# Side-chain choices in a minibinder against a bacterial glutathione peroxidase

The target was a protein annotated as a glutathione peroxidase from Hydrogenophaga, and the sequence used may represent just one domain of it.

Target sequence: MSDTARPELPDHLSIDPRSPHHVAAVFEHDIGIRFNGKERFDVAEYCISEGWVKVQSSKTVDRRGQPVLIQLKGPVEVFYR

The site combined several kinds of surface. Target residues Leu13, Ile15, Phe27, Ile31, Ile33, Val43, Ala44 and Tyr46 formed a largely nonpolar patch. Around it lay a loop carrying Asp16, Pro17 and Arg18, a mostly acidic stretch from Glu28 to Asp30, and an edge containing Phe41, Asp42 and Gln56. The binder was a helical miniprotein of 82 residues.

Starting sequence: DLEVIRQLLELRRIFMSGDRSEVPRIRRELRRLRREHPGFAEGATFLLKAVGMGPTSFAGRAYVFAMEAFIEEELEEIRRNQ

Backbone model:
Amino acid sequence: MSDTARPELPDHLSIDPRSPHHVAAVFEHDIGIRFNGKERFDVAEYCISEGWVKVQSSKTVDRRGQPVLIQLKGPVEVFYR
Amino acid sequence: DLEVIRQLLELRRIFMSGDRSEVPRIRRELRRLRREHPGFAEGATFLLKAVGMGPTSFAGRAYVFAMEAFIEEELEEIRRNQ
């Protein structure tokens, strides 16, 4: 844990540690994500340049009971809290 | 091993329900599991970090996902060794 400057938020970020888009350093701080101008609290992955988020479905699970991801297309903004 | 996984998943379920009155118990159970089962300490630590961030936090959900990925890998290893 470092008290130096927070890393710049990447264009593409995933909460999945197995993803090539996972950047562990940014998760040491709380991150807000706004989609279509409204903050969301269910995002698992985003891409600003491509304009999408992947959100966890609360109503749909796989055979193991884990939430499935749903991709939504639209403007994405990200920020540290 | 499977019982530890079940306990971790139940604590995750309770945490994600948003019942803040359960947070002290969840922390105590996770610290106990980490102490008693070193092979699962990584998974328990991920959920402890999530609890500290809160269930609606993006970083908190990242730690929950990390714990779930750890469990999935453990389950896959068990299946492969059958």

Every structure and every effect on binding described here was predicted by computation rather than measured. Each design was made from, and compared with, the best one so far, called the template. The first template was the starting sequence, which could not be placed reliably on the target.

## Helices 4 and 2 of the binder

The first design put tyrosine in place of Glu72 on binder helix 4, and predicted binding was essentially unchanged. Neither version had a dependable position on the target, so there were no contacts by which to interpret this exchange of an acid for an aromatic ring. Glu72 stayed.

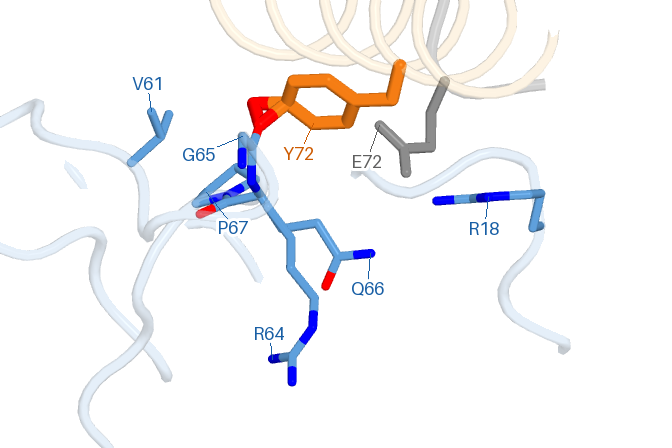
Tyrosine (orange, the new side chain) in place of Glu72 (gray, the old one), with target residues in blue, including Arg18, Arg64 and Gln66. In every panel, a dashed line is a polar contact in that particular model; the text follows the consensus of the predictions, so the two can differ.

Lysine in place of Ala66, on the same helix, scored about level with the template. Adding a long, positively charged side chain left the binder's placement uncertain, and the replacement was not kept.

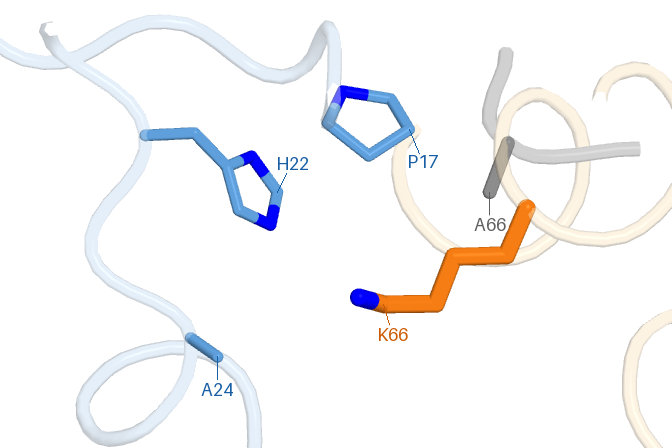
Lysine in place of Ala66, with target Pro17, His22 and Ala24.

Glutamate in place of Arg20, on helix 2, was expected neither to help nor to hurt. The complex was poorly defined both before and after this charge reversal, and the starting sequence remained the template.

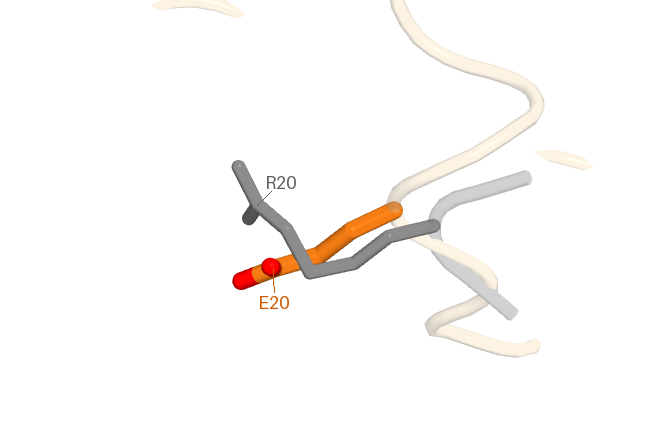
Glutamate in place of Arg20, with no target residue near enough to be drawn.

With histidine in place of Phe65, on helix 4, predicted binding was improved. The binder now took up a well-defined position, with His65 resting against target Ile15 and Pro17. Histidine offers a flat ring, as phenylalanine does, but is smaller and more polar. The bulkier phenyl ring may have fitted poorly beside this target loop, although there was no reliable earlier structure to compare. This design became the template.

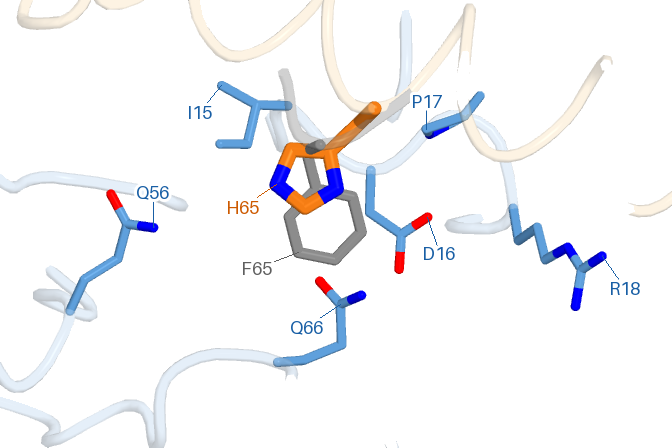
Histidine in place of Phe65, with target Ile15, Asp16, Pro17 and Arg18.

## Helix 4 across the nonpolar patch

Tryptophan in place of Ala62 scored far below the template. Alanine's methyl group had lain against target Ile15 and Phe27, whereas the tryptophan design could not be positioned with confidence. The likely reason was a lack of room: where a helix approaches its target closely enough for alanine to make contact, a double ring can force the two surfaces apart. Ala62 was retained.

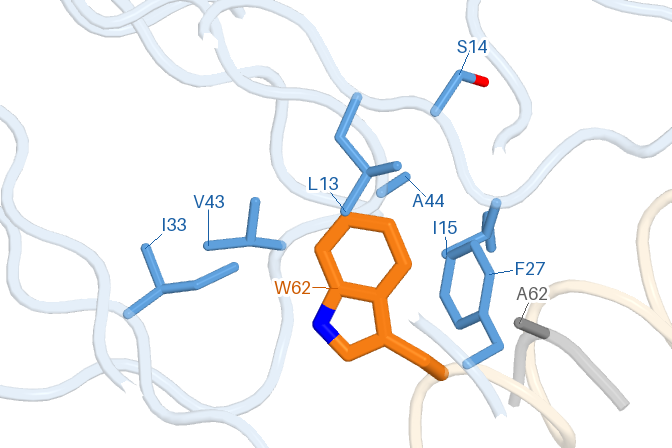
Tryptophan in place of Ala62, with target Leu13, Ile15 and Phe27.

The next design combined arginine in place of Tyr63 with leucine in place of Glu72, and it was expected to be a weaker binder. In the template, Tyr63 had leaned on target Phe27 and hydrogen-bonded to its backbone, while Glu72 had formed a salt bridge with target Arg18. The new design had no reliable placement and was set aside. Leucine cannot form a salt bridge, which offered one plausible cost, but the loss could not be assigned to either replacement alone.

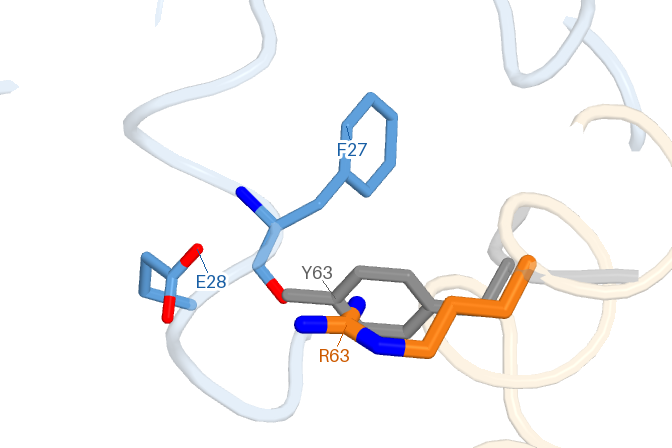
Arginine in place of Tyr63, with target Phe27 and Glu28.

Asparagine in place of Arg61 underperformed in silico. The arginine had hydrogen-bonded to the backbone of target Phe41 and Val43 and to Gln56, while lying against Asp42 and Gln56. With asparagine, the arrangement of the complex became uncertain. Asparagine can also donate hydrogen bonds, but it was probably too short to reach the same partners. The template kept its arginine.

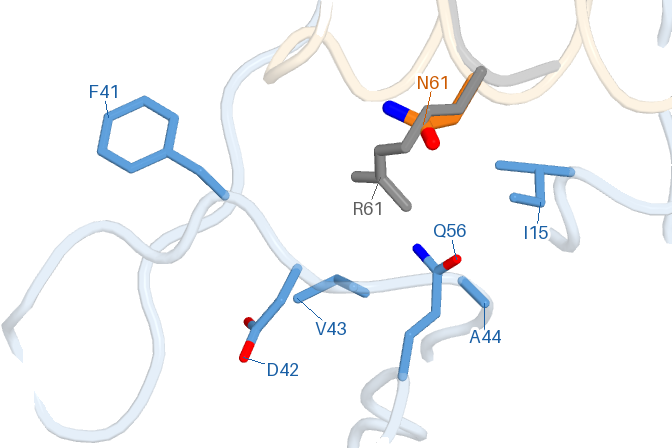
Asparagine in place of Arg61, with target Phe41, Asp42, Val43 and Gln56.

Lysine in place of Phe58, together with phenylalanine in place of Ala59, greatly reduced predicted binding. Phe58 had nestled among target Leu13, Ile15, Phe27, Ile31, Ile33, Val43 and Ala44, and Ala59 had touched Phe27. No trustworthy complex emerged for the new design, and neither replacement was kept. Either could have been responsible, since burying lysine's charge among nonpolar groups is costly and a phenyl ring needs much more space than a methyl group.

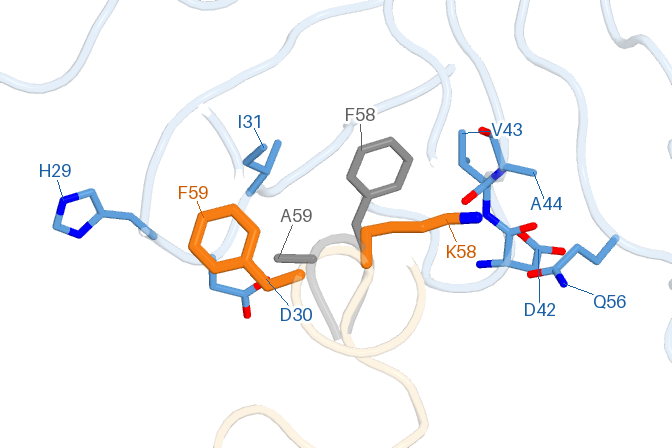
Lysine in place of Phe58 and phenylalanine in place of Ala59, laid onto the template's pose, with target Asp30, Ile31, Val43 and Ala44.

Leucine in place of Arg61 was expected to hurt binding. The binder again lacked a clear position, and the template stood. Leucine could in principle mimic the hydrocarbon part of arginine, but its side chain had no way to supply the hydrogen bonds to target Phe41, Val43 and Gln56, which probably mattered at this edge.

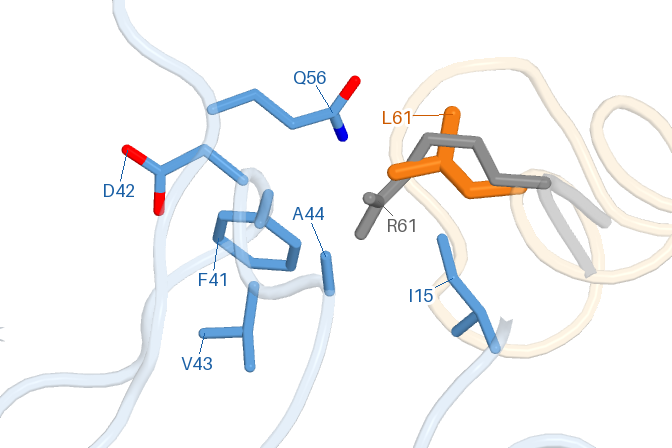
Leucine in place of Arg61, with target Phe41, Asp42, Val43 and Gln56.

A design with phenylalanine in place of Arg61 and asparagine in place of His65 scored below the template. It gave up both arginine's hydrogen-bonding group and the histidine ring that had met target Ile15 and Pro17, and its placement was uncertain. The two effects could not be separated here, and the pair was dropped.

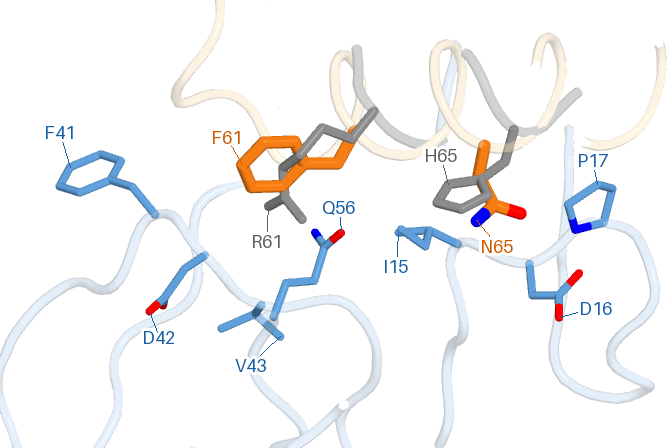
Phenylalanine in place of Arg61 and asparagine in place of His65, with target Ile15, Pro17, Asp42 and Gln56.

## The binder loop and the first turns of helix 4

Isoleucine in place of Thr56, in the loop leading into helix 4, left predicted binding about the same. Threonine had only grazed target Phe41, and isoleucine, similarly branched but nonpolar, made fuller contact with it. Extra contact in a model does not always bring an advantage, and Thr56 stayed in the template.

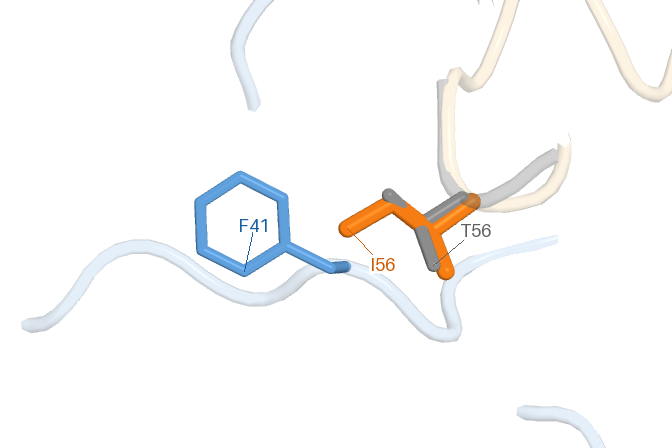
Isoleucine in place of Thr56, with target Phe41.

Asparagine in place of Tyr63 gave a design that was expected to be a much stronger binder. Asn63 kept a hydrogen bond to the backbone of target Phe27 but gave up tyrosine's packing against that residue. New contacts appeared on binder helix 3, where Lys49 met target Glu28 and Met53 met target Asp30. One reasonable inference was that the compact amide satisfied the backbone while letting the neighboring helix settle closer. The benefit of a replacement can thus lie at some distance from the residue replaced. This design became the template.

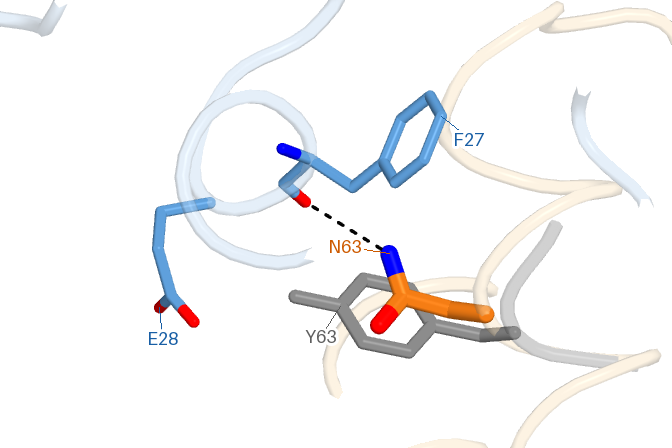
Asparagine in place of Tyr63, with target Phe27 and Glu28.

Phenylalanine in place of Arg61, now on its own, underperformed the new template in silico. The ring lay against target Ile15 and Gln56, but arginine's hydrogen bonds to Gln56 and the Val43 backbone were gone, as was its contact with Asp42. Binder Lys49 also lost its packing against target Glu28. Taken with the asparagine and leucine designs, this suggested that position 61 needed both reach and hydrogen-bond donors. Arg61 remained.

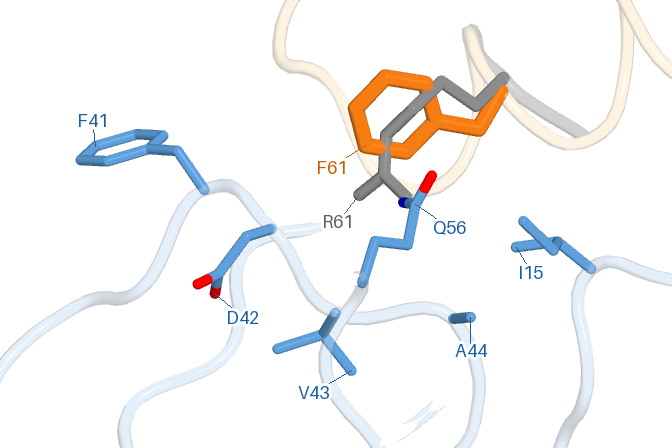
Phenylalanine in place of Arg61, with target Ile15, Asp42, Val43 and Gln56.

With tryptophan in place of Phe58, predicted binding was sharply reduced. In this template the phenyl ring had touched the whole nonpolar patch, including target Tyr46, whereas the tryptophan design found no dependable position. Both side chains are aromatic, so the result pointed to size and shape: the larger indole probably did not fit. Phe58 was retained.

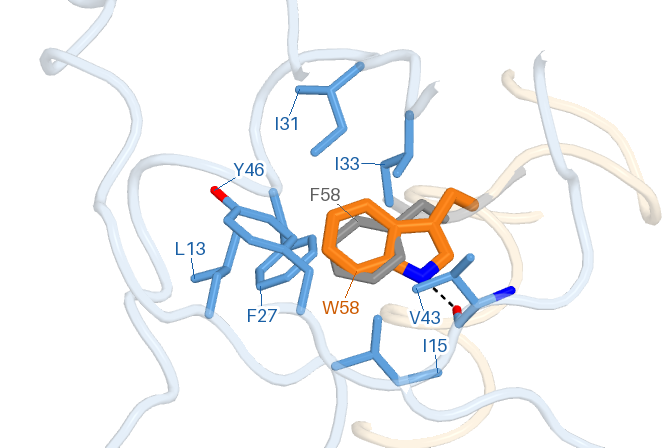
Tryptophan in place of Phe58, with target Leu13, Phe27, Ile31, Ile33 and Tyr46.

Tyrosine in place of Thr56 scored far below the template and was not kept. Like threonine, it made only glancing contact with target Phe41, so the contacts did not explain the size of the loss. The binder loop may have accommodated compact, branched side chains such as threonine and isoleucine more easily than a large ring.

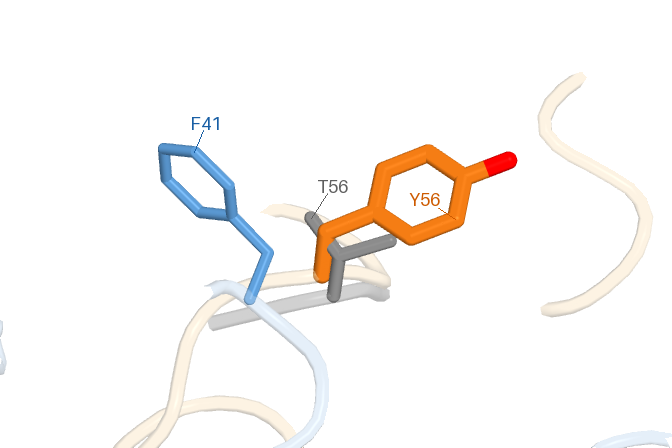
Tyrosine in place of Thr56, with target Phe41.

## The target loop around Pro17

Methionine in place of His65, combined with phenylalanine in place of Ala69, outperformed the template in silico. Met65 preserved the contacts with target Ile15 and Pro17 and added Asp16. One helical turn along, Ala69 had scarcely reached target Pro17, while Phe69 lay against both Pro17 and Arg18.

Flexible methionine can follow an uneven surface, and aromatic rings often pair well with proline and arginine, so the two together plausibly covered this loop more completely. Neither was tried alone, and the credit belonged to the pair. Both were carried into the template.

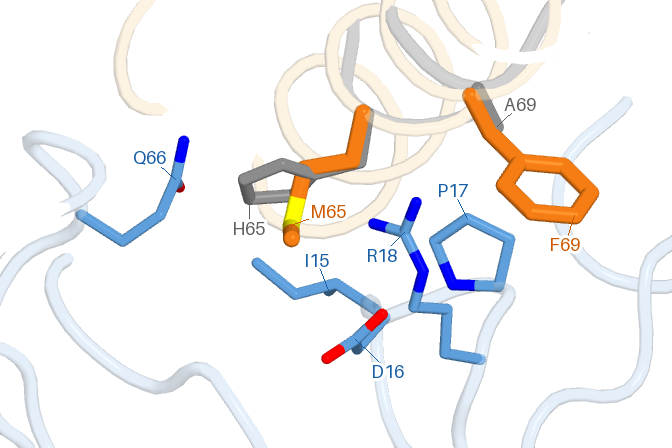
Methionine in place of His65 and phenylalanine in place of Ala69, with target Ile15, Asp16, Pro17 and Arg18.

## The acidic stretch and the neighboring patch

Arginine in place of Lys49, on helix 3, was expected to help binding. Lysine had rested against target Glu28 and formed a salt bridge with it, and arginine did the same, so the contacts alone did not account for the gain. Arginine's broad, flat guanidinium group may have met the carboxylate with better geometry. Arg49 joined the template.

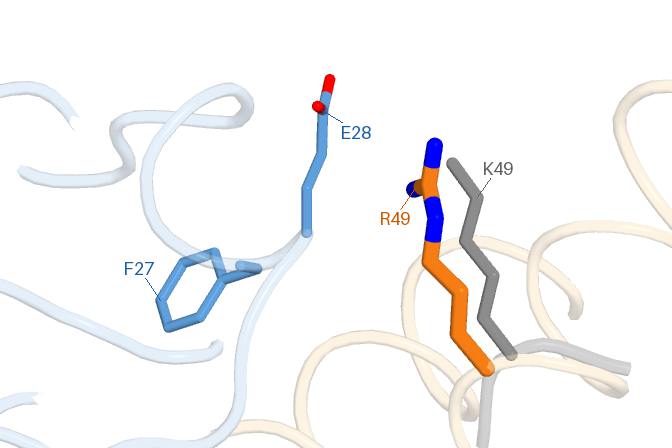
Arginine in place of Lys49, with target Phe27 and Glu28.

A design with glutamate in place of Phe58 was expected to be a far weaker binder. Without the ring that had filled the nonpolar patch, it could not be placed reliably, and it was discarded. A carboxylate would have to shed water there with little in return. Along with the tryptophan design and the lysine-containing pair, this suggested a pocket selective for both nonpolar character and size.

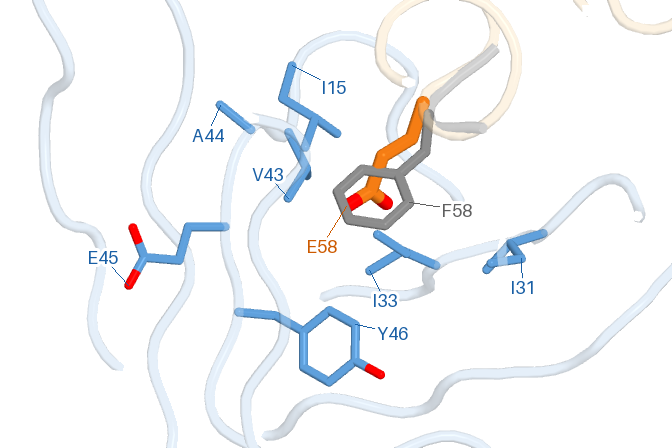
Glutamate in place of Phe58, laid onto the template's pose, with target Ile15, Ile31, Ile33, Val43 and Tyr46.

Histidine in place of Met53, on helix 3, greatly reduced predicted binding. His53 kept methionine's contacts with target His29 and Asp30 and even added a hydrogen bond to the Glu28 backbone. Elsewhere, however, binder Ser57 lost its hydrogen bond to target Asp30, and binder Ala59 lost contact with target Asp30 and Ile31. The rigid ring may have shifted the binder enough that a local gain cost more in neighboring interactions. Met53 stayed.

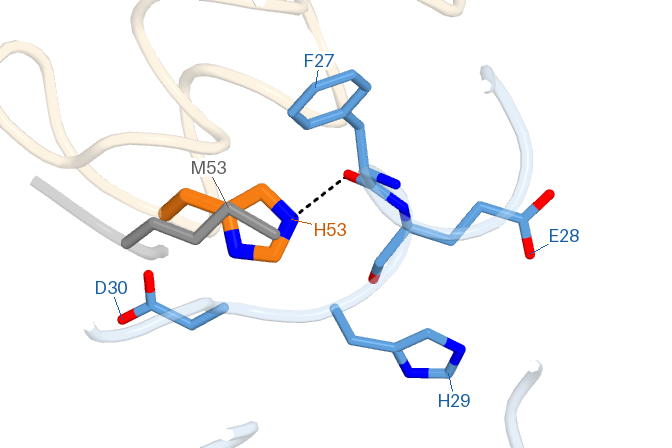
Histidine in place of Met53, with target Phe27, Glu28, His29 and Asp30.

## The interface as a whole

The best design in the series was the template that acquired Arg49. Relative to the start, it carried arginine in place of Lys49, asparagine in place of Tyr63, methionine in place of Phe65 and phenylalanine in place of Ala69. It scored far above the starting design, and its interface was predicted with confidence.

Final sequence: DLEVIRQLLELRRIFMSGDRSEVPRIRRELRRLRREHPGFAEGATFLLRAVGMGPTSFAGRANVMAMEFFIEEELEEIRRNQ

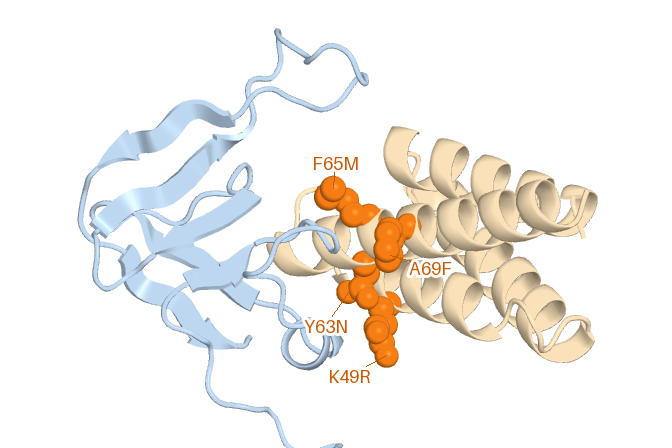
The whole final complex, with the target in pale blue, the binder in pale orange and the side chains that differ from the start as orange spheres.

At the center, the predictions favored phenylalanine at binder position 58, seated in the target's nonpolar patch, with small residues close by. The evidence for alanine was direct at position 62, against target Ile15 and Phe27, but came only from a paired replacement at position 59.

Around that center, they favored polar side chains of suitable length: arginine at 61 to reach target Gln56 and the Val43 backbone, asparagine at 63 for the Phe27 backbone, and arginine at 49 to pair with Glu28. Methionine was preferred at 53, against target His29 and Asp30, and methionine at 65 with phenylalanine at 69 jointly covered the target's Pro17 loop. Binder Ser57 hydrogen-bonded to target Asp30 and binder Glu72 formed a salt bridge with target Arg18, although the value of neither interaction was isolated.

The choices to avoid, according to the predictions, were a charge or a larger ring at 58, great bulk at 62, shorter or nonpolar substitutes for arginine at 61, tyrosine at 56 or 63, and histidine at 53.